Researcher: The target is a DUF960 domain-containing protein from Neobacillus.

Target sequence: MFEKEKNRFVTRSVDSEVPIEIQVLIWDFIDELKEKRQSEMDYLQVFQLTIQDGVQVIINTQEEPLKEDCIKVTVPKNKMLSTRIWVMDDGNYSTMLFPSDY

Starting nanobody, numbered sequentially like the target: QVKLEESGGGLVQAGGSLRLSCAASGRTSSILSMGWFRQTPGKERELVAAIFSKNGGTHYADSVKGRFTISRDNAKSTVYLQMNSLKPEDTAVYYCAARDKDTVKNYWGPGTQVTVSS

Predicted starting complex, target first:
Amino acid sequence: MFEKEKNRFVTRSVDSEVPIEIQVLIWDFIDELKEKRQSEMDYLQVFQLTIQDGVQVIINTQEEPLKEDCIKVTVPKNKMLSTRIWVMDDGNYSTMLFPSDY
Amino acid sequence: QVKLEESGGGLVQAGGSLRLSCAASGRTSSILSMGWFRQTPGKERELVAAIFSKNGGTHYADSVKGRFTISRDNAKSTVYLQMNSLKPEDTAVYYCAARDKDTVKNYWGPGTQVTVSS
């Protein structure tokens, strides 16, 4: 689930609107979550990006089993985002997308 | 609201097959995905298989890959789980789930018992 190599994609919208630094951070966060959660990793991962006190905050949630994790990361101020991003694993691919892309 | 009803469960010998069905009714336009979870007493529910509404992409637990197949009716309101080469370890209550794209939470069916005898 959420295999690294040839199986990771982003939508055109995400690629154009989400800085590569944040895309990489979300994929790195997925890798950490996979190791932590193992067989409890849900196929749909939700990321809420917020800016708190000048810091990029990324809150992850999954529904089944219900889990939440949070990281704070340093990114250039002009590249910070406040938005909601999904990462879905559909068995063959993992796709980073906005909810509106679905 | 979405209502889910499972059918097709029962008793089957090891090596046998069953086909589960799940009919969704109500506000089905917001469904992101539908799928099957299973639960044995004392354990957490585990994902078995899911199918996405938009692209028809599928996901399977490693324990069922190659044996189980999820599919969807063209009307998109019914999903099926074809379970082949059943093992005693597949014995569980199977729950249909529909994930709402607006909240990403599951709606659940009441469950159907699958019992695989050796």
């Amino acid at each position: 689930m959420f295999e690294k190599e040839k199986n990771r994609f982003v939508t055109r919208s995400v690629d154009s609107e989400v800085p590569i630094e944040i895309q990489v951070l979300i994929w790195d966060f997925i890798d950490e979550l996979k190791e932590k959660r193992q067989s409890e990793m849900d196929y749909l991962q939700v990321f809420q990006l917020t800016i708190q006190d000048g810091v990029q905050v990324i809150i992850n949630t999954q529904e089944e089993p219900l889990k939440e994790d949070c990281i704070k990361v340093t990114v250039p101020k002009n590249k910070m985002l406040s938005t909601r991003i999904w990462v879905m694993d559909d068995g063959n691919y993992s796709t980073m997308l906005f909810p509106s892309d679905y | 609201q979405v209502k889910l009803e499972e059918s097709g469960g029962g008793l089957v010998q090891a090596g046998g097959s069953l086909r589960l069905s799940c009919a969704a009714s109500g506000r089905t336009s917001s469904i992101l995905s539908m799928g099957w979870f299973r639960q044995t007493p004392g354990k957490e529910r585990e994902l078995v298989a899911a199918i996405f509404s938009k692209n028809g992409g599928t996901h399977y637990a490693d324990s069922v890959k190659g044996r189980f197949t999820i599919s969807r009716d063209n009307a998109k309101s019914t999903v099926y789980l074809q379970m082949n080469s059943l093992k005693p370890e597949d014995t569980a209550v199977y729950y249909c789930a529909a994930r709402d794209k607006d909240t990403v939470k599951n709606y659940w069916g009441p469950g159907t018992q699958v019992t695989v005898s050796s």

Modeller: All structures and binding outcomes here are computed, and none has been checked by experiment.

Researcher: The first step is V104Y, in the binder's CDR3, where valine lies against the target's Leu44 and Trp86. What happens?

Modeller: It is predicted to be severely damaging. Tyrosine reaches the target's Val46 and hydrogen-bonds to Trp86, but the nanobody shifts, and its Leu32, Phe52 and Lys54 each lose a contact. The ring is probably too bulky for this spot.

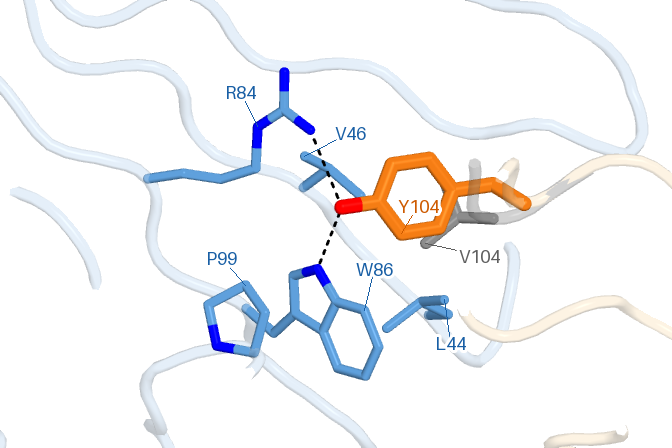
V104Y beside the target's Leu44, Val46 and Trp86, with the old side chain gray, the new one orange and target residues blue. Here and below, any dashes link polar atoms that lie close in one sampled model; only those that persist from model to model count as bonds in the text.

Researcher: What about L32N/F52M? Leu32 in CDR1 touches the target's Trp86, Met88 and Tyr102, while Phe52 in CDR2 meets its Tyr43, Met88, Asp90 and Tyr102.

Modeller: The modelled interaction gets much weaker, with no reliable placement of the binder. A polar amide and the loss of an aromatic ring could each suit this largely hydrophobic patch poorly, but their effects can't be separated.

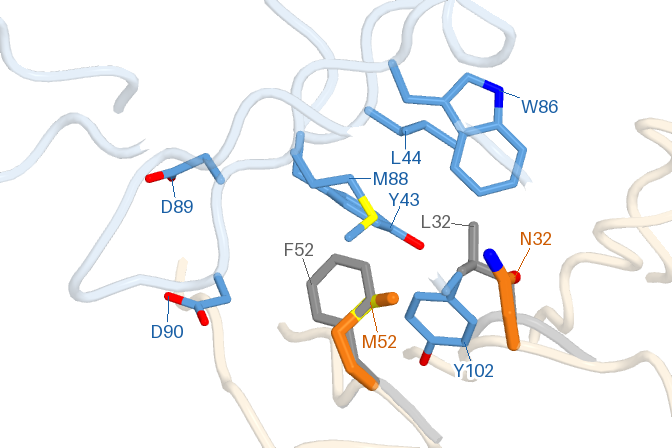
L32N/F52M overlaid on the earlier pose, near the target's Tyr43, Trp86, Met88 and Tyr102.

Researcher: His59 in CDR2 rests against the target's Met1, Tyr43 and Asp90 and hydrogen-bonds to Asp89. How does H59M fare?

Modeller: It is expected to reduce affinity sharply, and the binding position becomes uncertain. Methionine offers neither a flat ring nor a good hydrogen-bond donor, and this site may need both.

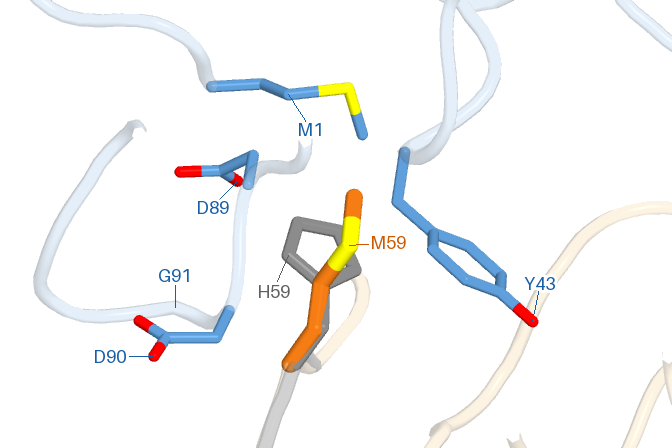
H59M overlaid on the earlier pose, near the target's Met1, Tyr43 and Asp89.

Researcher: Arg99 in CDR3 forms a salt bridge with the target's Asp42 and leans on Tyr43 and Leu44. What does R99A do?

Modeller: The modelled interaction weakens greatly, and no dependable arrangement emerges. Alanine removes both the charge and the long side chain, so either loss could matter.

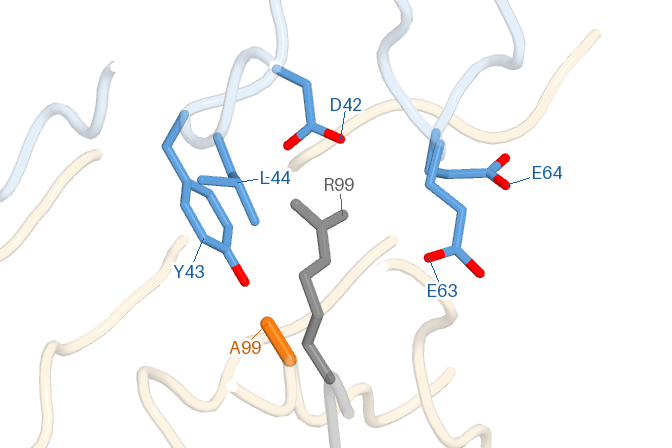
R99A with the target's Asp42, Tyr43 and Leu44.

Researcher: And R99L, which replaces that same Asp42 partner with a larger hydrophobic residue?

Modeller: That is also predicted to be very damaging, again without a trustworthy pose. Hydrophobic bulk apparently can't replace arginine's reach and positive charge. The starting sequence remains the best design so far.

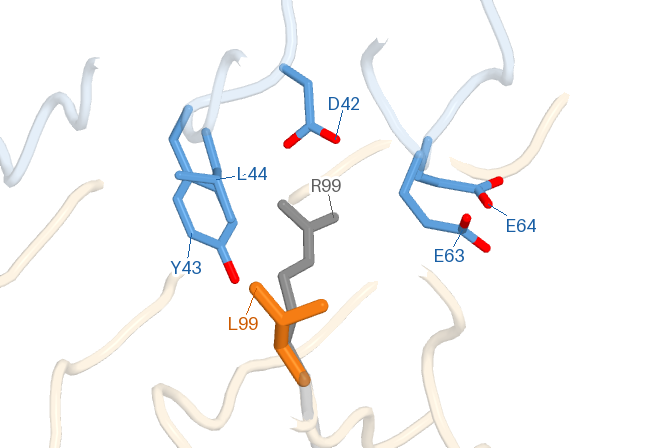
R99L overlaid on the earlier pose, near the target's Asp42, Tyr43 and Leu44.

Researcher: Next is F52R/S53A in CDR2. Phe52 sits among the target's Tyr43, Met88, Asp90 and Tyr102, and Ser53's backbone hydrogen-bonds to Tyr102.

Modeller: Expected affinity falls steeply. Arg52 keeps the Tyr43 and Met88 contacts, bonds to Asp89's backbone and forms a salt bridge with Asp90, while Ala53 only grazes Tyr102. The binder's Leu47 and His59 lose Tyr43, and His59 loses its bond to Asp89. The new charge pair seems not to repay those losses, though neither mutation is isolated.

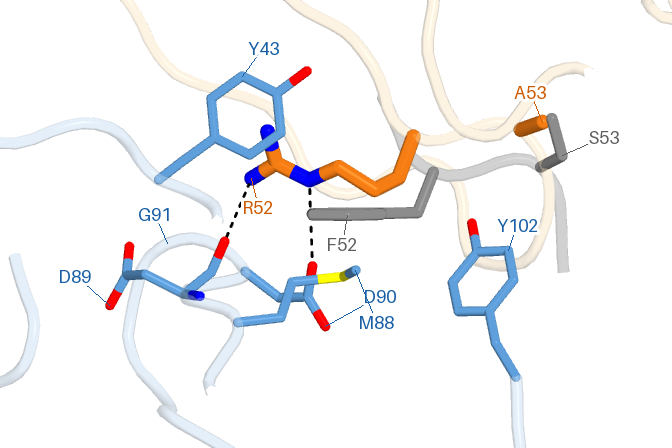
F52R/S53A with the target's Tyr43, Met88, Asp89, Asp90 and Tyr102.

Researcher: Ala50 in CDR2 touches the target's Tyr43. What comes of A50S?

Modeller: It is predicted to be advantageous and becomes the best design so far. Serine itself hardly reaches Tyr43, but contacts around it change. The binder's Asn55 gains a hydrogen bond to Asp90, and His59 gains one to Asp89's backbone. Its Leu32 picks up Tyr43 while giving up Trp86 and a backbone bond to Tyr102, and its Leu47 leaves Tyr43. The benefit may come indirectly, from how CDR2 settles.

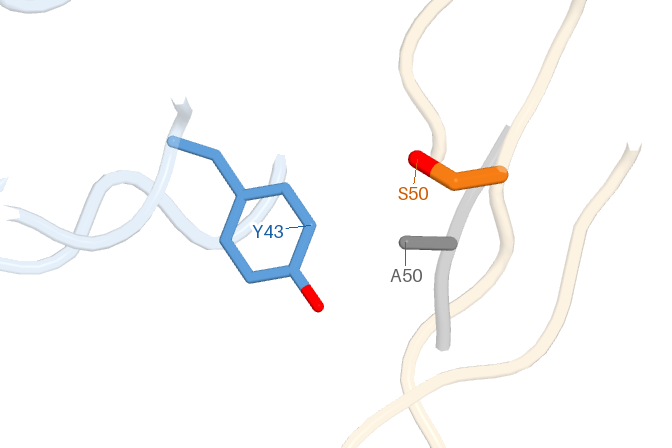
A50S beside the target's Tyr43.

Researcher: With Ser50 in place, how about G57S/R99K? Gly57 in CDR2 skims the target's Asp90 and Asn92, and Arg99 contacts its Asp42 and Tyr43.

Modeller: The modelled interaction gets far weaker. Yet Ser57 hydrogen-bonds to Asn92 and the Asp90 backbone, and Lys99 keeps the salt bridge and touches Tyr43 and Leu44. These contacts don't explain the drop, and either mutation could be responsible.

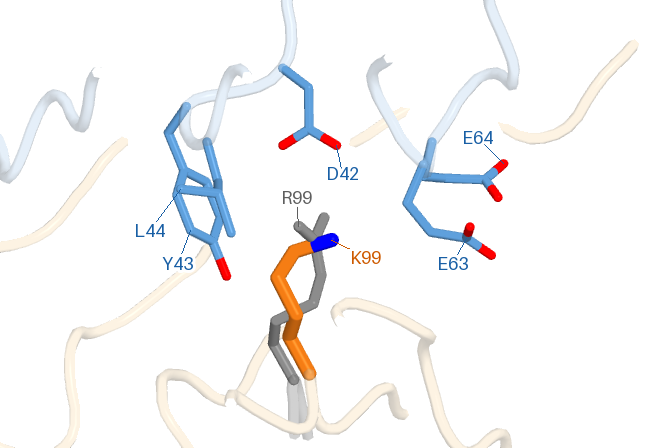
R99K with the target's Asp42, Tyr43 and Leu44.

Researcher: Ser50 has only a glancing contact with the target's Tyr43. What does S50M give?

Modeller: A large predicted loss of affinity, with the binder's placement unresolved. Alanine and serine both fit here, which suggests there is room only for a small side chain.

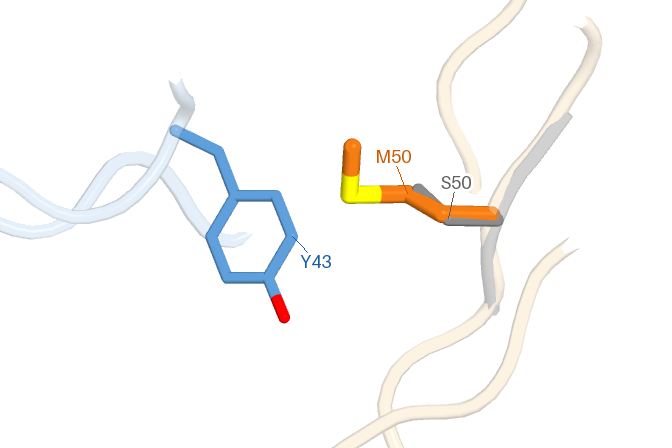
S50M overlaid on the earlier pose, beside the target's Tyr43.

Researcher: Asn106 in CDR3 just brushes the target's Glu64. What about N106D?

Modeller: It is predicted to be highly damaging, and the pose is no longer reliable. Aspartate is about the same size, so the likely cause is repulsion from the target's Glu63 and Glu64. Even a peripheral position can be sensitive to charge.

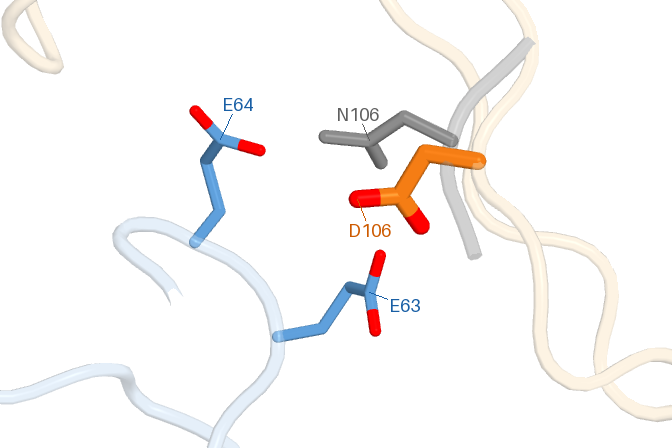
N106D overlaid on the earlier pose, near the target's Glu63 and Glu64.

Researcher: R99N puts a neutral polar residue where arginine meets the target's Asp42 and Tyr43. How does that go?

Modeller: The modelled interaction is much weaker, with no settled binding position. Asparagine can donate hydrogen bonds, but it is probably too short, and it has no charge to pair with Asp42.

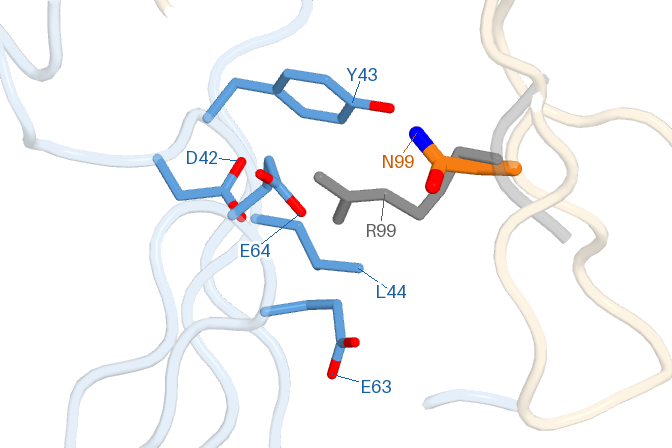
R99N overlaid on the earlier pose, near the target's Asp42 and Tyr43.

Researcher: In the best design so far, Ser53 has no consistent contact with the target. What does S53M do?

Modeller: It is predicted to be tolerated, leaving things about the same. Methionine finds no lasting partner either, which probably explains the indifference. Ser53 stays.

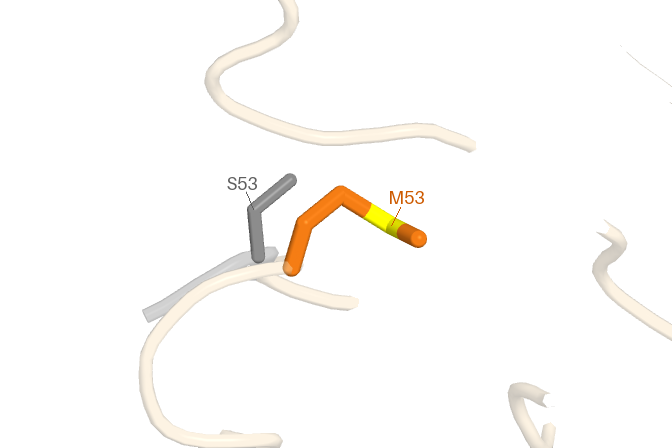
S53M, with no target residue close enough to be drawn.

Researcher: His59 now touches the target's Met1, Tyr43 and Asp89, and hydrogen-bonds to the backbone at Asp89 and Gly91. And H59R?

Modeller: It is expected to reduce affinity greatly. Arginine keeps Met1 and the Asp89 backbone bond and adds a salt bridge to Asp89, but loses Tyr43 and the Gly91 bond. Taken with the methionine result, this suggests that histidine's compact, polar ring fits in a way flexible chains don't.

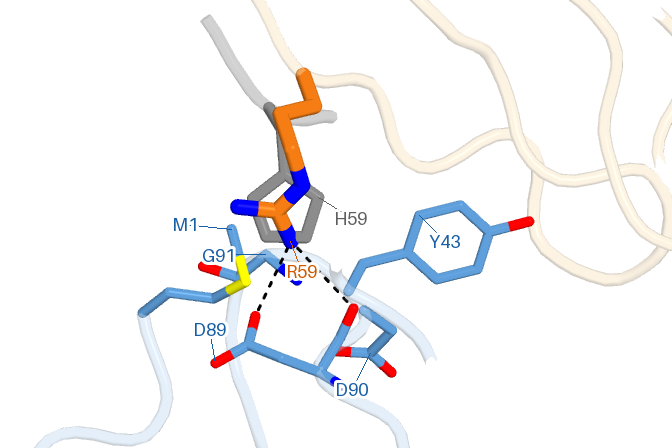
H59R with the target's Met1, Tyr43, Asp89 and Gly91.

Researcher: Leu32 currently lies against the target's Tyr43, Met88 and Tyr102. What happens with L32M?

Modeller: The modelled interaction gets stronger, and this is carried forward with Ser50. Methionine keeps Met88 and Tyr102 and trades Tyr43 for Leu44. Meanwhile the binder's Ser33 nestles against Tyr43, and its Arg99 gains a hydrogen bond to that residue. A flexible hydrophobic chain may let these neighbours fit more closely.

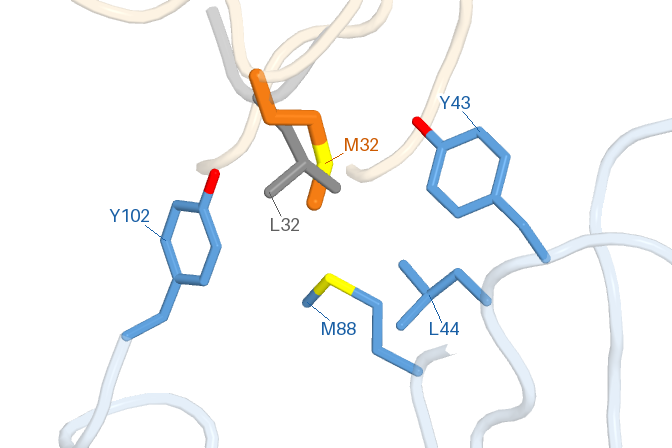
L32M with the target's Tyr43, Leu44, Met88 and Tyr102.

Researcher: Then M32I/S33A, in CDR1. Met32 contacts the target's Leu44, Met88 and Tyr102, while Ser33 both touches and hydrogen-bonds to Tyr43.

Modeller: The pair is expected to enhance affinity, giving a new best design so far. Ile32 rests on Trp86 and Tyr102, and Ala33 still touches Tyr43. The hydrogen bonds to Tyr43 from the binder's positions 33 and 99 disappear, and its Glu44 comes near the target's like-charged Glu40. Better nonpolar fit may outweigh these costs, but neither mutation can take the credit alone.

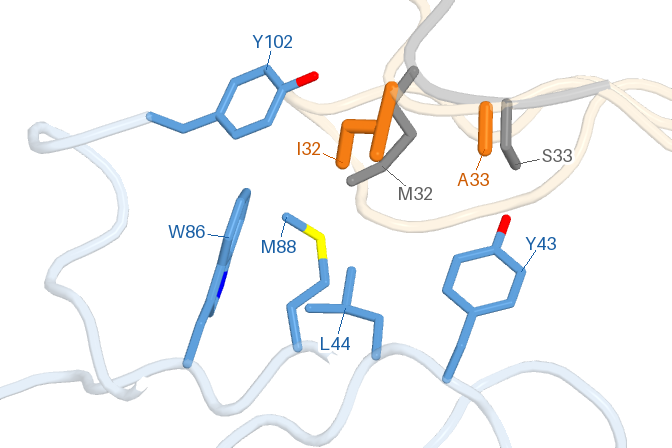
M32I/S33A with the target's Tyr43, Leu44, Trp86, Met88 and Tyr102.

Researcher: In that design, Phe52 lies against the target's Tyr43, Met88, Asp89 and Asp90. What about F52D?

Modeller: Predicted binding suffers badly, and no credible pose remains. Aspartate removes the ring and brings negative charge near two target aspartates, and both changes probably hurt.

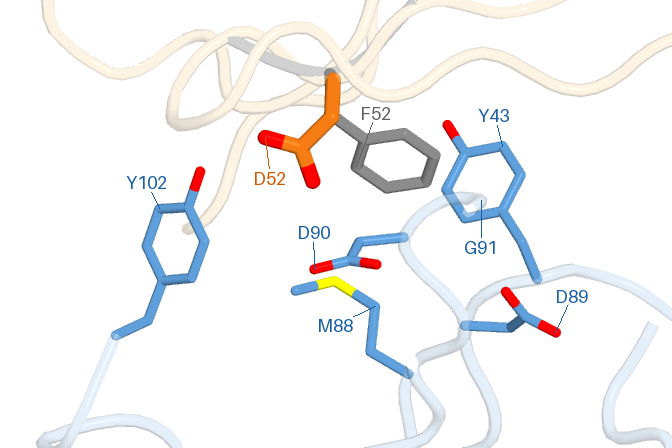
F52D overlaid on the earlier pose, near the target's Tyr43, Met88, Asp89 and Asp90.

Researcher: Val104 now touches the target's Leu44, Glu63 and Trp86. How does V104M compare?

Modeller: The modelled interaction gets weaker. Methionine keeps Leu44 and Trp86 but loses Glu63, and the binder's Ile32 loses Trp86. As with tyrosine, a larger residue seems to disturb its neighbour's contact with that tryptophan, so valine stays.

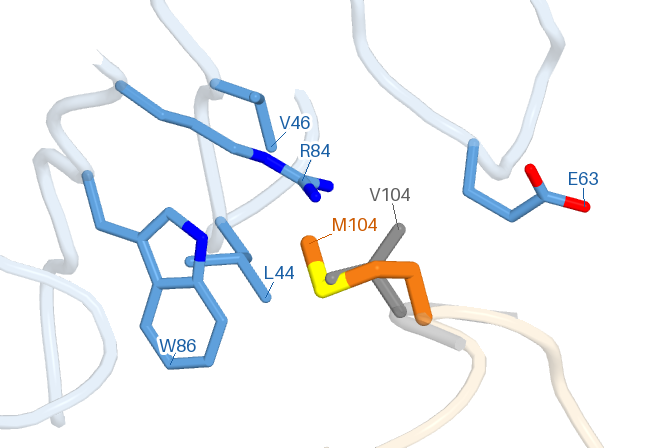
V104M with the target's Leu44, Glu63 and Trp86.

Researcher: Gly57 makes only faint contact with the target's Asp90 and Asn92. What does G57R do?

Modeller: It is predicted to be damaging. Arginine touches both and forms a salt bridge with Asp90, and the binder's Ile32 and Arg99 gain contacts with Met88 and Glu63, respectively. However, its Asn55 no longer rests against Asp90, and its Val104 loses Glu63. The loop may prefer glycine's small size or backbone freedom, though the contacts don't settle this.

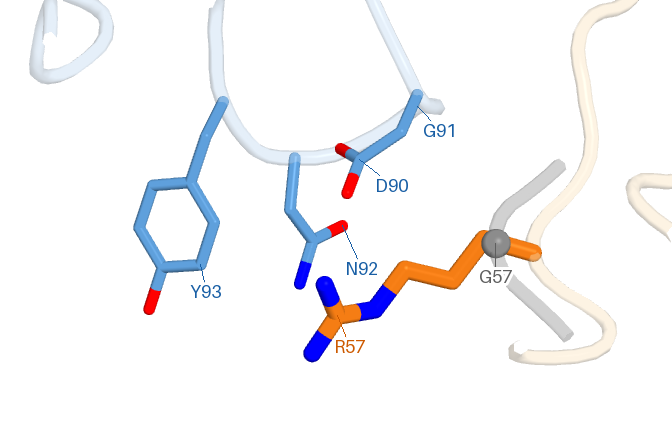
G57R with the target's Asp90, Gly91 and Asn92.

Researcher: And N55S/R99I? Asn55 in CDR2 touches and hydrogen-bonds to the target's Asp90, and Arg99 holds its Asp42 and Tyr43.

Modeller: Expected affinity drops sharply. The binder adopts a different pose, and neither new residue keeps a stable contact. Losing two links to target aspartates is a plausible cause. It fits the other Arg99 replacements, but the share due to N55S is unknown.

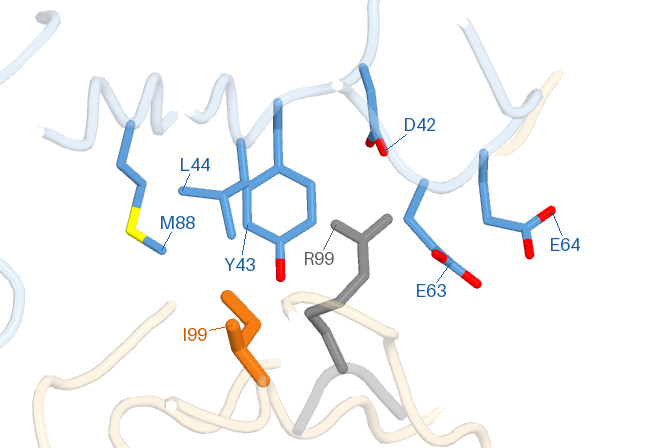
R99I with the target's Asp42, Tyr43 and Leu44.

Researcher: Which design is best overall?

Modeller: The one carrying L32I/S33A/A50S relative to the start. Its modelled interaction is far stronger than the original's, and its interface is predicted with confidence.

Final sequence: QVKLEESGGGLVQAGGSLRLSCAASGRTSSIIAMGWFRQTPGKERELVASIFSKNGGTHYADSVKGRFTISRDNAKSTVYLQMNSLKPEDTAVYYCAARDKDTVKNYWGPGTQVTVSS

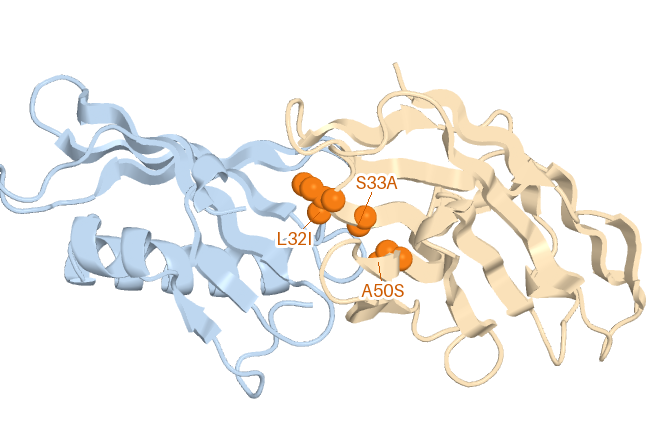
The whole final complex, with the target pale blue, the binder pale orange and side chains that differ from the start as orange spheres.

Researcher: So what does this target want from a binder?

Modeller: The predictions favor a close hydrophobic fit bordered by specific polar contacts. The binder's Phe52 covers the target's Tyr43 and Met88, and its compact Val104 meets Leu44 and Trp86. Position 32 suits a hydrophobic residue, best as isoleucine against Trp86 and Tyr102 when paired with Ala33. Position 50 should stay small, with serine preferred.

For the polar contacts, they favor the binder's Arg99 opposite Asp42 and its His59 against the Asp89 and Gly91 backbone. Its Asn55 also bonds to Asp90 and its Lys105 pairs with Glu63, while framework residues Phe37 and Trp108 meet Glu64, though none of these four is tested alone.

They disfavor extra bulk at binder positions 50, 57 and 104, and negative charge at 52 or 106. Although the site is acidic, adding positive charge is not enough: designs with arginine at 52, 57 or 59 each gain a salt bridge, yet all are predicted to bind more weakly.